# Nanobody mutations at the surface of an Aquimarina acyl carrier protein

The nanobody covers a mostly helical surface of an acyl carrier protein from Aquimarina, where nonpolar side chains lie among acidic and basic ones. The target sequence may represent one domain of the protein.

Target sequence: MENLLDEIAEIIAPIAECDIADVTPDVNLPNTLGVDSLRGLEIMVMIERKFKVKLSEERLQEMTTPKRIANMITEQL

Starting nanobody (VHH): QVQLVESGGGLVQAGGSLRLSCAASGFTFTILIMHWYRQAPGKEREWVAAINLVQDSTHYADSVKGRFTISRDNAKNTVYLQMNSLKPEDTAVYYCNVLVEYPDGSIRRYWGQGTQVTVSS

Backbone model:
């Protein structure tokens, strides 16, 4: 249950087509892992399904690191 | 395995319309996002449109906004691209791309084989 960052990394790695070890809490998703807005949309959809939360697409720009995504999820709990 | 079949391409005069379809079939899966891409001769593949099937929202490249509409048929795992006011610059092979989730939680991406759209002046 306290492995939220690990669960987020499991979603990000296959979508970004990168090694899961590279999905560190502070990694810059667009600049370092090449996550563009289309991949960000895919990540958002998987986050919503896995964690049963609703994220607005207008907040895609906030999804810059796995830690930021974790904070967005916890806002909804 | 997911199979994607594009259809609806063809030859049309400038100013005309076509409707493309992308039908997904296979084992039980959930389509999360469907994209349309296109590739003109000698150019890189470019993104055209997307539909988020979870939030039912749509997104378009600037070059097609106002002319193209993406929609879905929930009963058939089919997504459509209505293309209006076609221009010669829209000539390309159009591909669908889907991101799916299987019941075991695995995520897979699939590409269709493409359908040719030719817009004559």
């Amino acid at each position: 249950m306290e492995n939220l960052l690990d669960e987020i990394a499991e979603i990000i790695a296959p979508i970004a087509e990168c090694d899961i070890a590279d999905v560190t809490p502070d990694v810059n998703l667009p600049n370092t892992l090449g996550v563009d807005s289309l991949r960000g949309l895919e990540i958002m959809v998987m986050i919503e399904r896995k964690f049963k939360v609703k994220l607005s697409e207008e907040r895609l720009q906030e999804m810059t690191t796995p830690k930021r995504i974790a904070n967005m999820i916890t806002e909804q709990l | 395995q997911v199979q994607l079949v594009e259809s609806g391409g063809g030859l049309v005069q400038a100013g005309g319309s076509l409707r493309l379809s992308c039908a997904a079939s296979g084992f039980t899966f959930t389509i999360l996002i469907m994209h349309w891409y296109r590739q003109a001769p000698g150019k890189e593949r470019e993104w055209v449109a997307a539909i988020n099937l979870v939030q039912d929202s749509t997104h378009y490249a600037d070059s097609v906004k106002g002319r193209f509409t993406i929609s879905r048929d929930n009963a058939k795992n089919t997504v459509y691209l209505q293309m209006n006011s076609l221009k010669p610059e829209d000539t390309a092979v159009y591909y669908c791309n889907v991101l799916v989730e299987y019941p075991d939680g695995s995520i897979r991406r699939y590409w269709g084989q493409g359908t040719q759209v030719t817009v004559s002046s």

Numbering is sequential along each chain and follows no antibody scheme. All structures and changes in binding are computational predictions, not measurements. Each variant is built on the current lead, the best design so far, and compared with it. All mutations are in the nanobody.

## 1. Asn52Thr

Asn52Thr, in CDR2, scores above the starting design. Asn52 hydrogen-bonds to target Glu57, whereas threonine packs against target Val45, a nonpolar contact that plausibly suits its methyl group. Elsewhere, binder Thr30, His59 and Leu99 gain contacts with target Arg49, Leu41 and Ile15, respectively. Binder Leu32 loses target Val45, and binder Gln55 loses a hydrogen bond to the target backbone. This variant becomes the current lead.

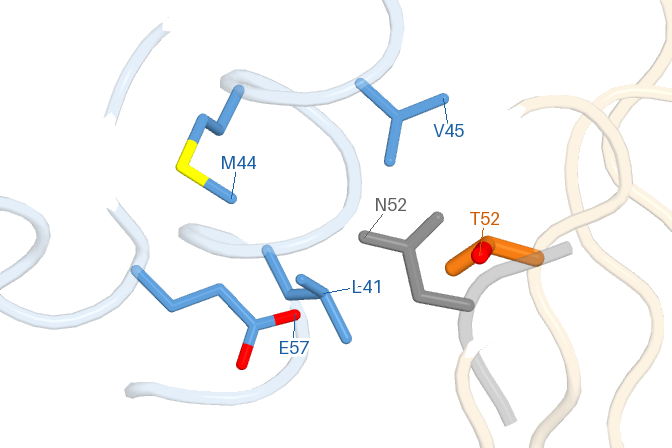
Asn52Thr near target Leu41, Met44, Val45 and Glu57, with the old side chain in gray, the new one in orange and target residues in blue. Here and below, any dashes link polar atoms that lie close in one sampled model; the text counts only contacts that most of the models share.

## 2. Thr30Pro and Ile107Thr

Together, Thr30Pro and Ile107Thr score below the current lead. Thr30 in CDR1 rests against target Arg49, and Ile107 in CDR3 covers target Ile11, Pro14 and Met46. The variant has no reliably predicted binding mode. Proline may constrain CDR1, or the smaller, more polar threonine may cover the nonpolar patch poorly.

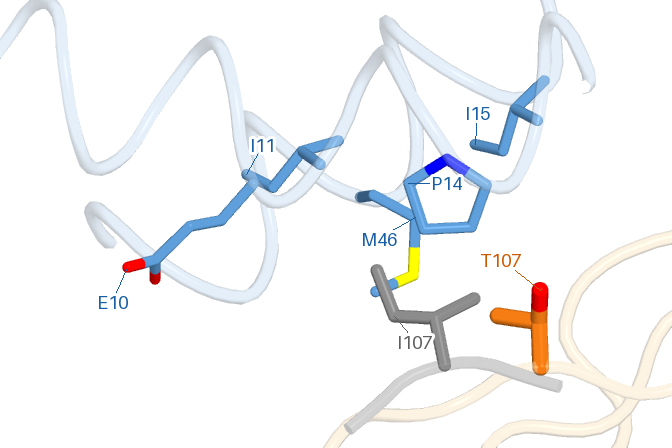
Ile107Thr beside target Glu10, Ile11, Pro14, Ile15 and Met46.

## 3. Leu32Ser and Leu99Arg

The variant with Leu32Ser and Leu99Arg scores far below the current lead. Leu32 in CDR1 contacts target Met46 and Arg49, while Leu99 in CDR3 contacts target Ile15 and Glu42. Serine removes packing surface and arginine brings charge beside Ile15. Either could explain why the model cannot place this nanobody with confidence.

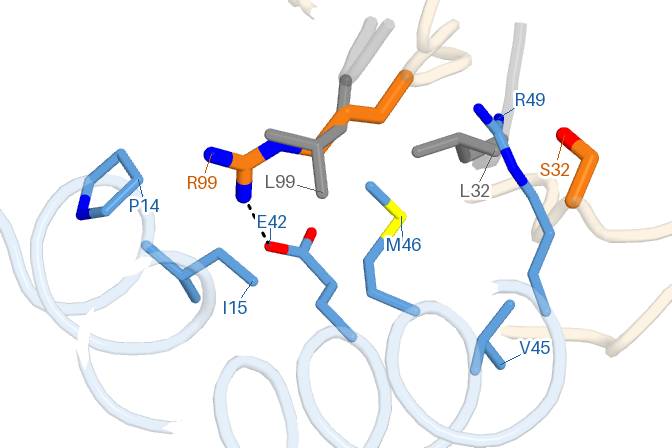
Leu99Arg and Leu32Ser with target Pro14, Ile15, Glu42, Val45, Met46 and Arg49.

## 4. Ile33Tyr and Ile107Lys

Combining Ile33Tyr with Ile107Lys gives a variant that scores far below the current lead. Ile33 in CDR1 lies against target Leu41, Glu42 and Val45, where a tyrosine ring may be too bulky. Lysine would bring charge to the nonpolar patch under Ile107. The predicted arrangement is uncertain, and the two effects cannot be separated.

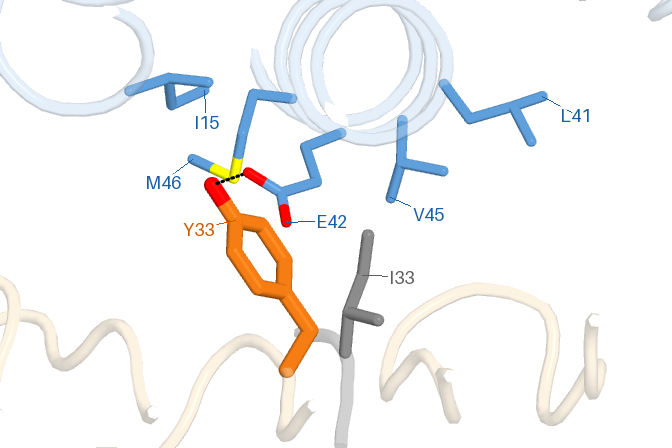
Ile33Tyr among target Ile15, Leu41, Glu42, Val45 and Met46.

## 5. Ile107Arg

On its own, Ile107Arg scores far below the current lead. No dependable complex is predicted once the isoleucine covering target Ile11, Pro14 and Met46 is replaced. This single mutation suggests that a long, charged side chain is a poor match for that hydrophobic surface.

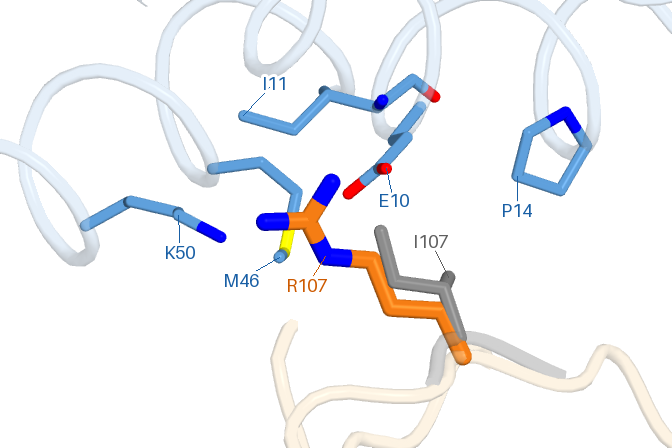
Ile107Arg, laid onto the earlier design's pose, with target Glu10, Ile11, Pro14, Met46 and Lys50.

## 6. Ile33Leu and His35Phe

With Ile33Leu and His35Phe, both in CDR1, the design scores below the current lead. Leucine keeps isoleucine's contacts with target Leu41, Glu42 and Val45. Phenylalanine touches target Leu38 and Glu42 as histidine does, but cannot hydrogen-bond to Glu42. Binder Leu99 also loses target Ile15. A nonpolar ring beside a carboxylate may be unfavorable, although altered packing at position 33 could also contribute.

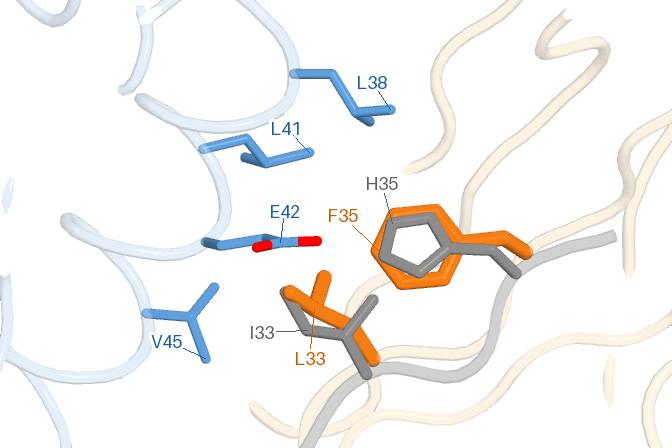
Ile33Leu and His35Phe against target Leu38, Leu41, Glu42 and Val45.

## 7. Thr30Trp and Ile33Tyr

Thr30Trp paired with Ile33Tyr scores below the current lead. Large aromatic rings replace the compact side chains that meet target Arg49 (Thr30) and target Leu41, Glu42 and Val45 (Ile33), and the nanobody's placement becomes uncertain. Both variants containing Tyr33 lose ground, which hints at crowding, but neither tests it alone.

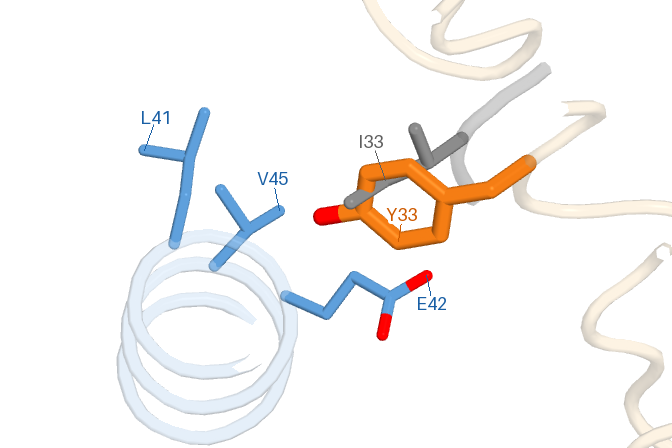
Ile33Tyr next to target Leu41, Glu42 and Val45.

## 8. Glu101Gly and Arg109Gly

The CDR3 pair Glu101Gly and Arg109Gly scores far below the current lead. Glu101 forms a salt bridge with target Arg49, and Arg109 forms one with target Glu42. Glycine can make neither and may also loosen the loop. The model finds no convincing complex, leaving open which loss matters more.

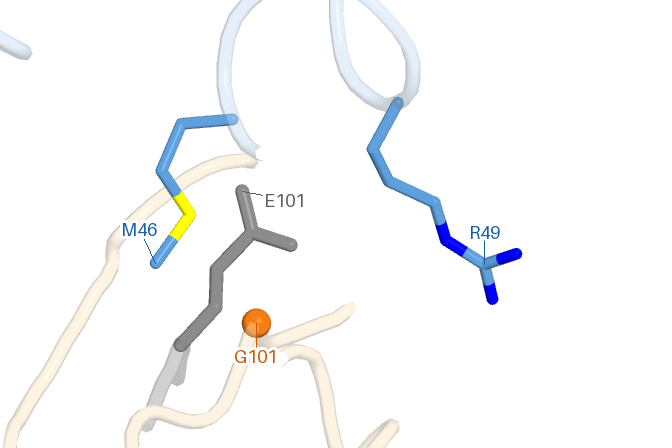
Glu101Gly with target Met46 and Arg49.

## 9. Ile33Asn and Leu99Tyr

When Ile33Asn accompanies Leu99Tyr, the design scores far below the current lead. Asparagine puts a polar amide where Ile33 meets target Leu41 and Val45, and tyrosine puts a rigid ring where Leu99 meets target Ile15 and Glu42. Either might disturb the packing, but the prediction is too uncertain to show new contacts.

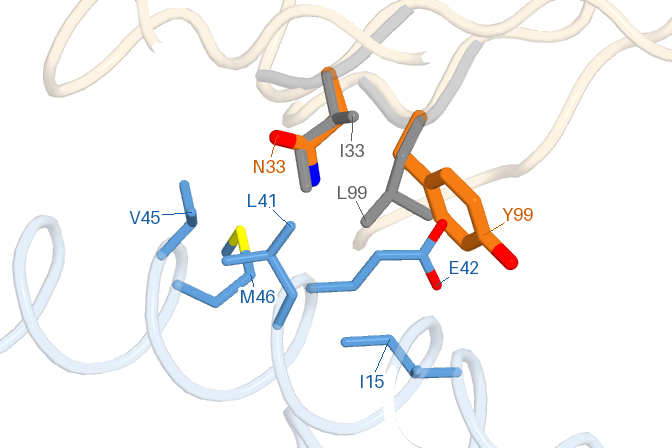
Leu99Tyr and Ile33Asn, laid onto the earlier design's pose, with target Ile15, Leu41, Glu42, Val45 and Met46.

## 10. Leu32Tyr and Ile107Pro

Leu32Tyr with Ile107Pro scores below the current lead. Tyrosine adds bulk where Leu32 touches target Met46 and Arg49. Proline is largely nonpolar, but it restricts the backbone and may not reach across target Ile11, Pro14 and Met46 as isoleucine does. With no trustworthy model of the complex, both explanations remain tentative.

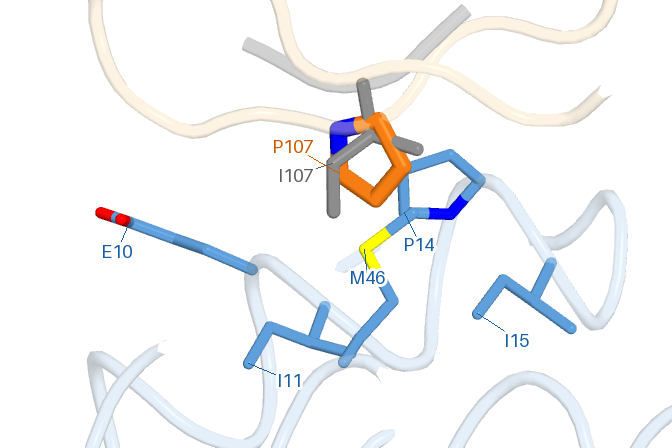
Ile107Pro near target Glu10, Ile11, Pro14, Ile15 and Met46.

## 11. Ile107Val and Arg109Lys

A variant carrying Ile107Val and Arg109Lys scores below the current lead. Valine offers one carbon less to target Ile11, Pro14 and Met46. Lysine keeps the positive charge but lacks the guanidinium group with which arginine pairs with target Glu42. Even these conservative mutations leave the binding mode unresolved, suggesting that at least one position depends on exact shape.

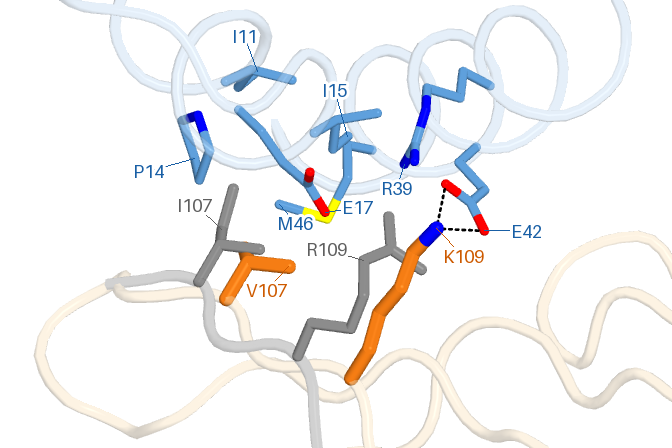
Arg109Lys and Ile107Val with target Ile11, Pro14, Ile15, Glu17, Arg39, Glu42 and Met46.

## 12. Leu99Trp

The single mutation Leu99Trp scores below the current lead. Leucine fits against target Ile15 and Glu42, whereas the tryptophan variant cannot be positioned reliably. Both residues are hydrophobic, so the size or flat shape of the indole ring is the likelier problem.

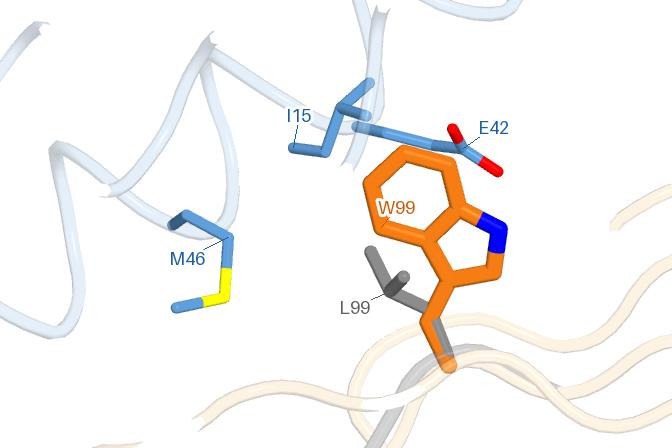
Leu99Trp, laid onto the earlier design's pose, beside target Ile15, Glu42 and Met46.

## 13. Leu32Gln and Tyr102Phe

Leu32Gln and Tyr102Phe together score above the current lead. Glutamine keeps leucine's contacts with target Met46 and Arg49 and adds Val45, while binder Leu99 gains target Met46. Glutamine's methylene groups may supply packing while its amide tolerates the charged surroundings. Position 102 in CDR3 makes no lasting target contact with either ring, though an indirect effect is possible. Both mutations pass into the new lead.

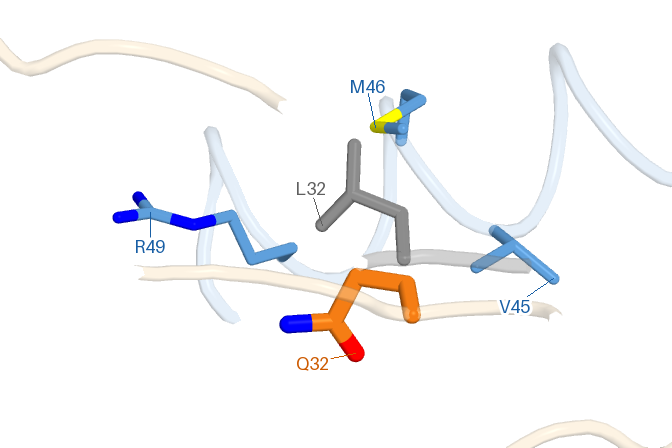
Leu32Gln against target Val45, Met46 and Arg49.

## 14. Leu99Tyr

Introduced alone, Leu99Tyr scores far below the current lead. Leu99 now touches target Ile15, Glu42 and Met46, and tyrosine leaves the model without a credible complex. This mutation could therefore account for much of the drop in variant 9. Since the larger tryptophan costs less in the earlier lead, bulk may not be the whole explanation.

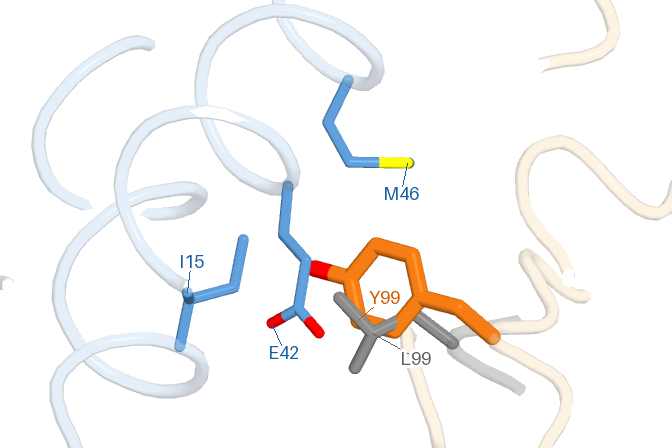
Leu99Tyr among target Ile15, Glu42 and Met46.

## 15. Glu101Thr

With Glu101Thr, the nanobody scores above the current lead. The salt bridge to target Arg49 gives way to threonine packing on target Met46 and Arg49. Binder Thr30 loses Arg49, and binder Gln32 loses Val45 and Arg49. The new packing apparently outweighs these losses. The salt bridge is thus dispensable here, so the drop in variant 8 may instead reflect the loss of Arg109 or glycine's flexibility and lack of a side chain. Thr101 is carried forward.

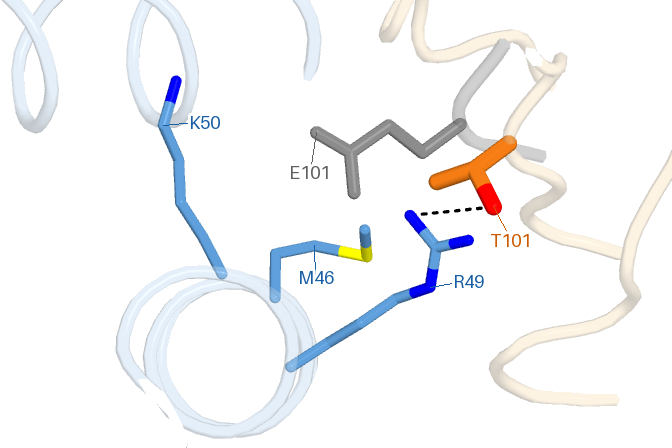
Glu101Thr beside target Met46, Arg49 and Lys50.

## 16. Ile33Glu

Ile33Glu scores far below the current lead. In place of isoleucine's contacts with target Leu41, Glu42 and Val45, the prediction offers no well-defined interface. A carboxylate here would probably be both shielded from water by nonpolar neighbors and repelled by Glu42.

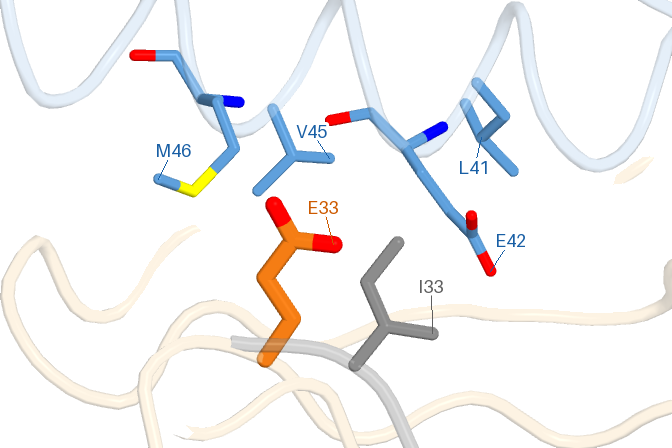
Ile33Glu with target Leu41, Glu42, Val45 and Met46.

## 17. His59Met and Leu99Phe

Adding His59Met and Leu99Phe yields a design that scores far below the current lead. His59 in CDR2 lies against target Leu41 and hydrogen-bonds to target Glu57, a bond methionine cannot replace. Phenylalanine brings another ring to the site bounded by target Ile15, Glu42 and Met46. The modelled placement is unreliable. Earlier aromatic substitutions make Phe99 a suspect, but His59Met is not tested separately.

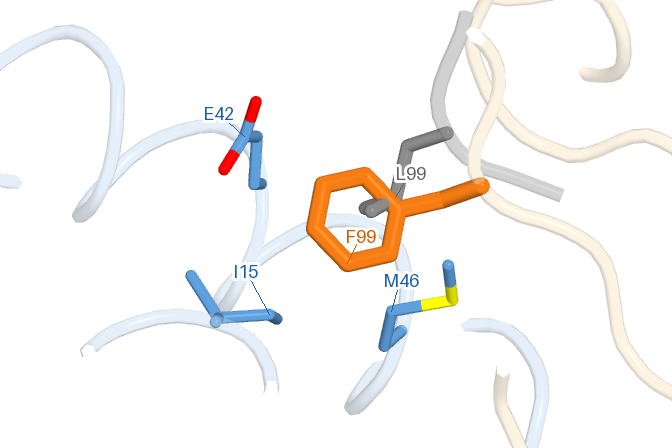
Leu99Phe near target Ile15, Glu42 and Met46.

## 18. His35Ala and Leu53Met

The combination of His35Ala and Leu53Met scores above the current lead. Alanine gives up histidine's hydrogen bond to target Glu42 and only grazes target Leu38. Binder Tyr37 in the framework and Ala50 in CDR2 now pack against Leu38, and framework Trp47 gains a hydrogen bond to target Ser37. Binder Ile33 loses target Leu41.

The smaller side chain may let Leu38 settle against the framework, room that phenylalanine would not provide in variant 6. Position 53 in CDR2 has no persistent target contact before or after, but its contribution cannot be excluded. Both mutations are kept.

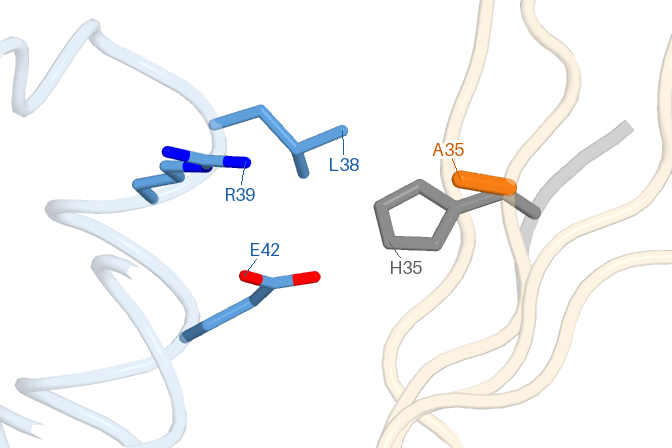
His35Ala with target Leu38, Arg39 and Glu42.

## The final design

Variant 18 is the best overall and scores far above the starting design, with a confidently predicted interface. It carries Leu32Gln, His35Ala, Asn52Thr, Leu53Met, Glu101Thr and Tyr102Phe.

Final sequence: QVQLVESGGGLVQAGGSLRLSCAASGFTFTIQIMAWYRQAPGKEREWVAAITMVQDSTHYADSVKGRFTISRDNAKNTVYLQMNSLKPEDTAVYYCNVLVTFPDGSIRRYWGQGTQVTVSS

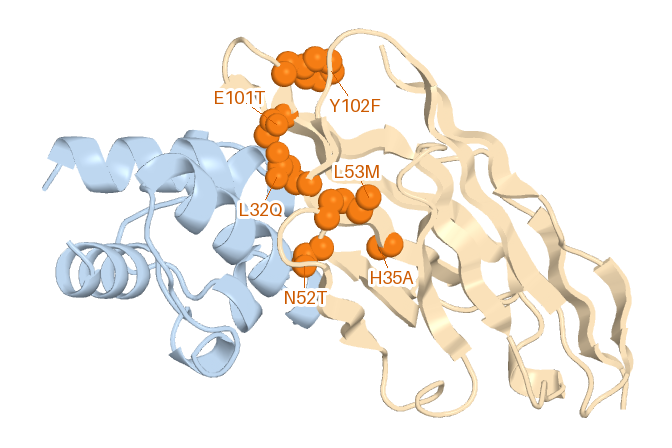
The final complex, with the target in pale blue, the nanobody in pale orange and side chains that differ from the start as orange spheres.

## What the predictions favor on this target

The predictions favor closely fitted aliphatic side chains on the target's helices. Binder Ile107 covers target Ile11, Pro14 and Met46, Leu99 meets Ile15, Glu42 and Met46, and Ile33 lies against Glu42 and Val45. No variant replacing any of these improves predicted binding. The clearest things to avoid are arginine at 107, glutamate at 33, and tyrosine or tryptophan at 99.

Around this core, threonine is favored at binder positions 52 and 101, packing on target Leu41 and Val45 and on Met46, respectively. Each displaces a polar interaction, so a hydrogen bond or salt bridge is not always worth preserving. Gln32 against target Met46 also appears suitable, as does a small residue at 35 that lets target Leu38 meet binder Tyr37, Trp47 and Ala50, although both come from paired mutations.

The final model also keeps polar partners for the target's acidic residues. Binder Ser57 and His59 hydrogen-bond to target Glu57. Binder Arg109 pairs with target Glu42 and hydrogen-bonds to the Ile15 backbone, despite the like charge of target Arg39 nearby. None of these binder residues is mutated alone, but the predictions lean toward retaining Arg109 and His59 while keeping bulky rings and added charges out of the nonpolar core.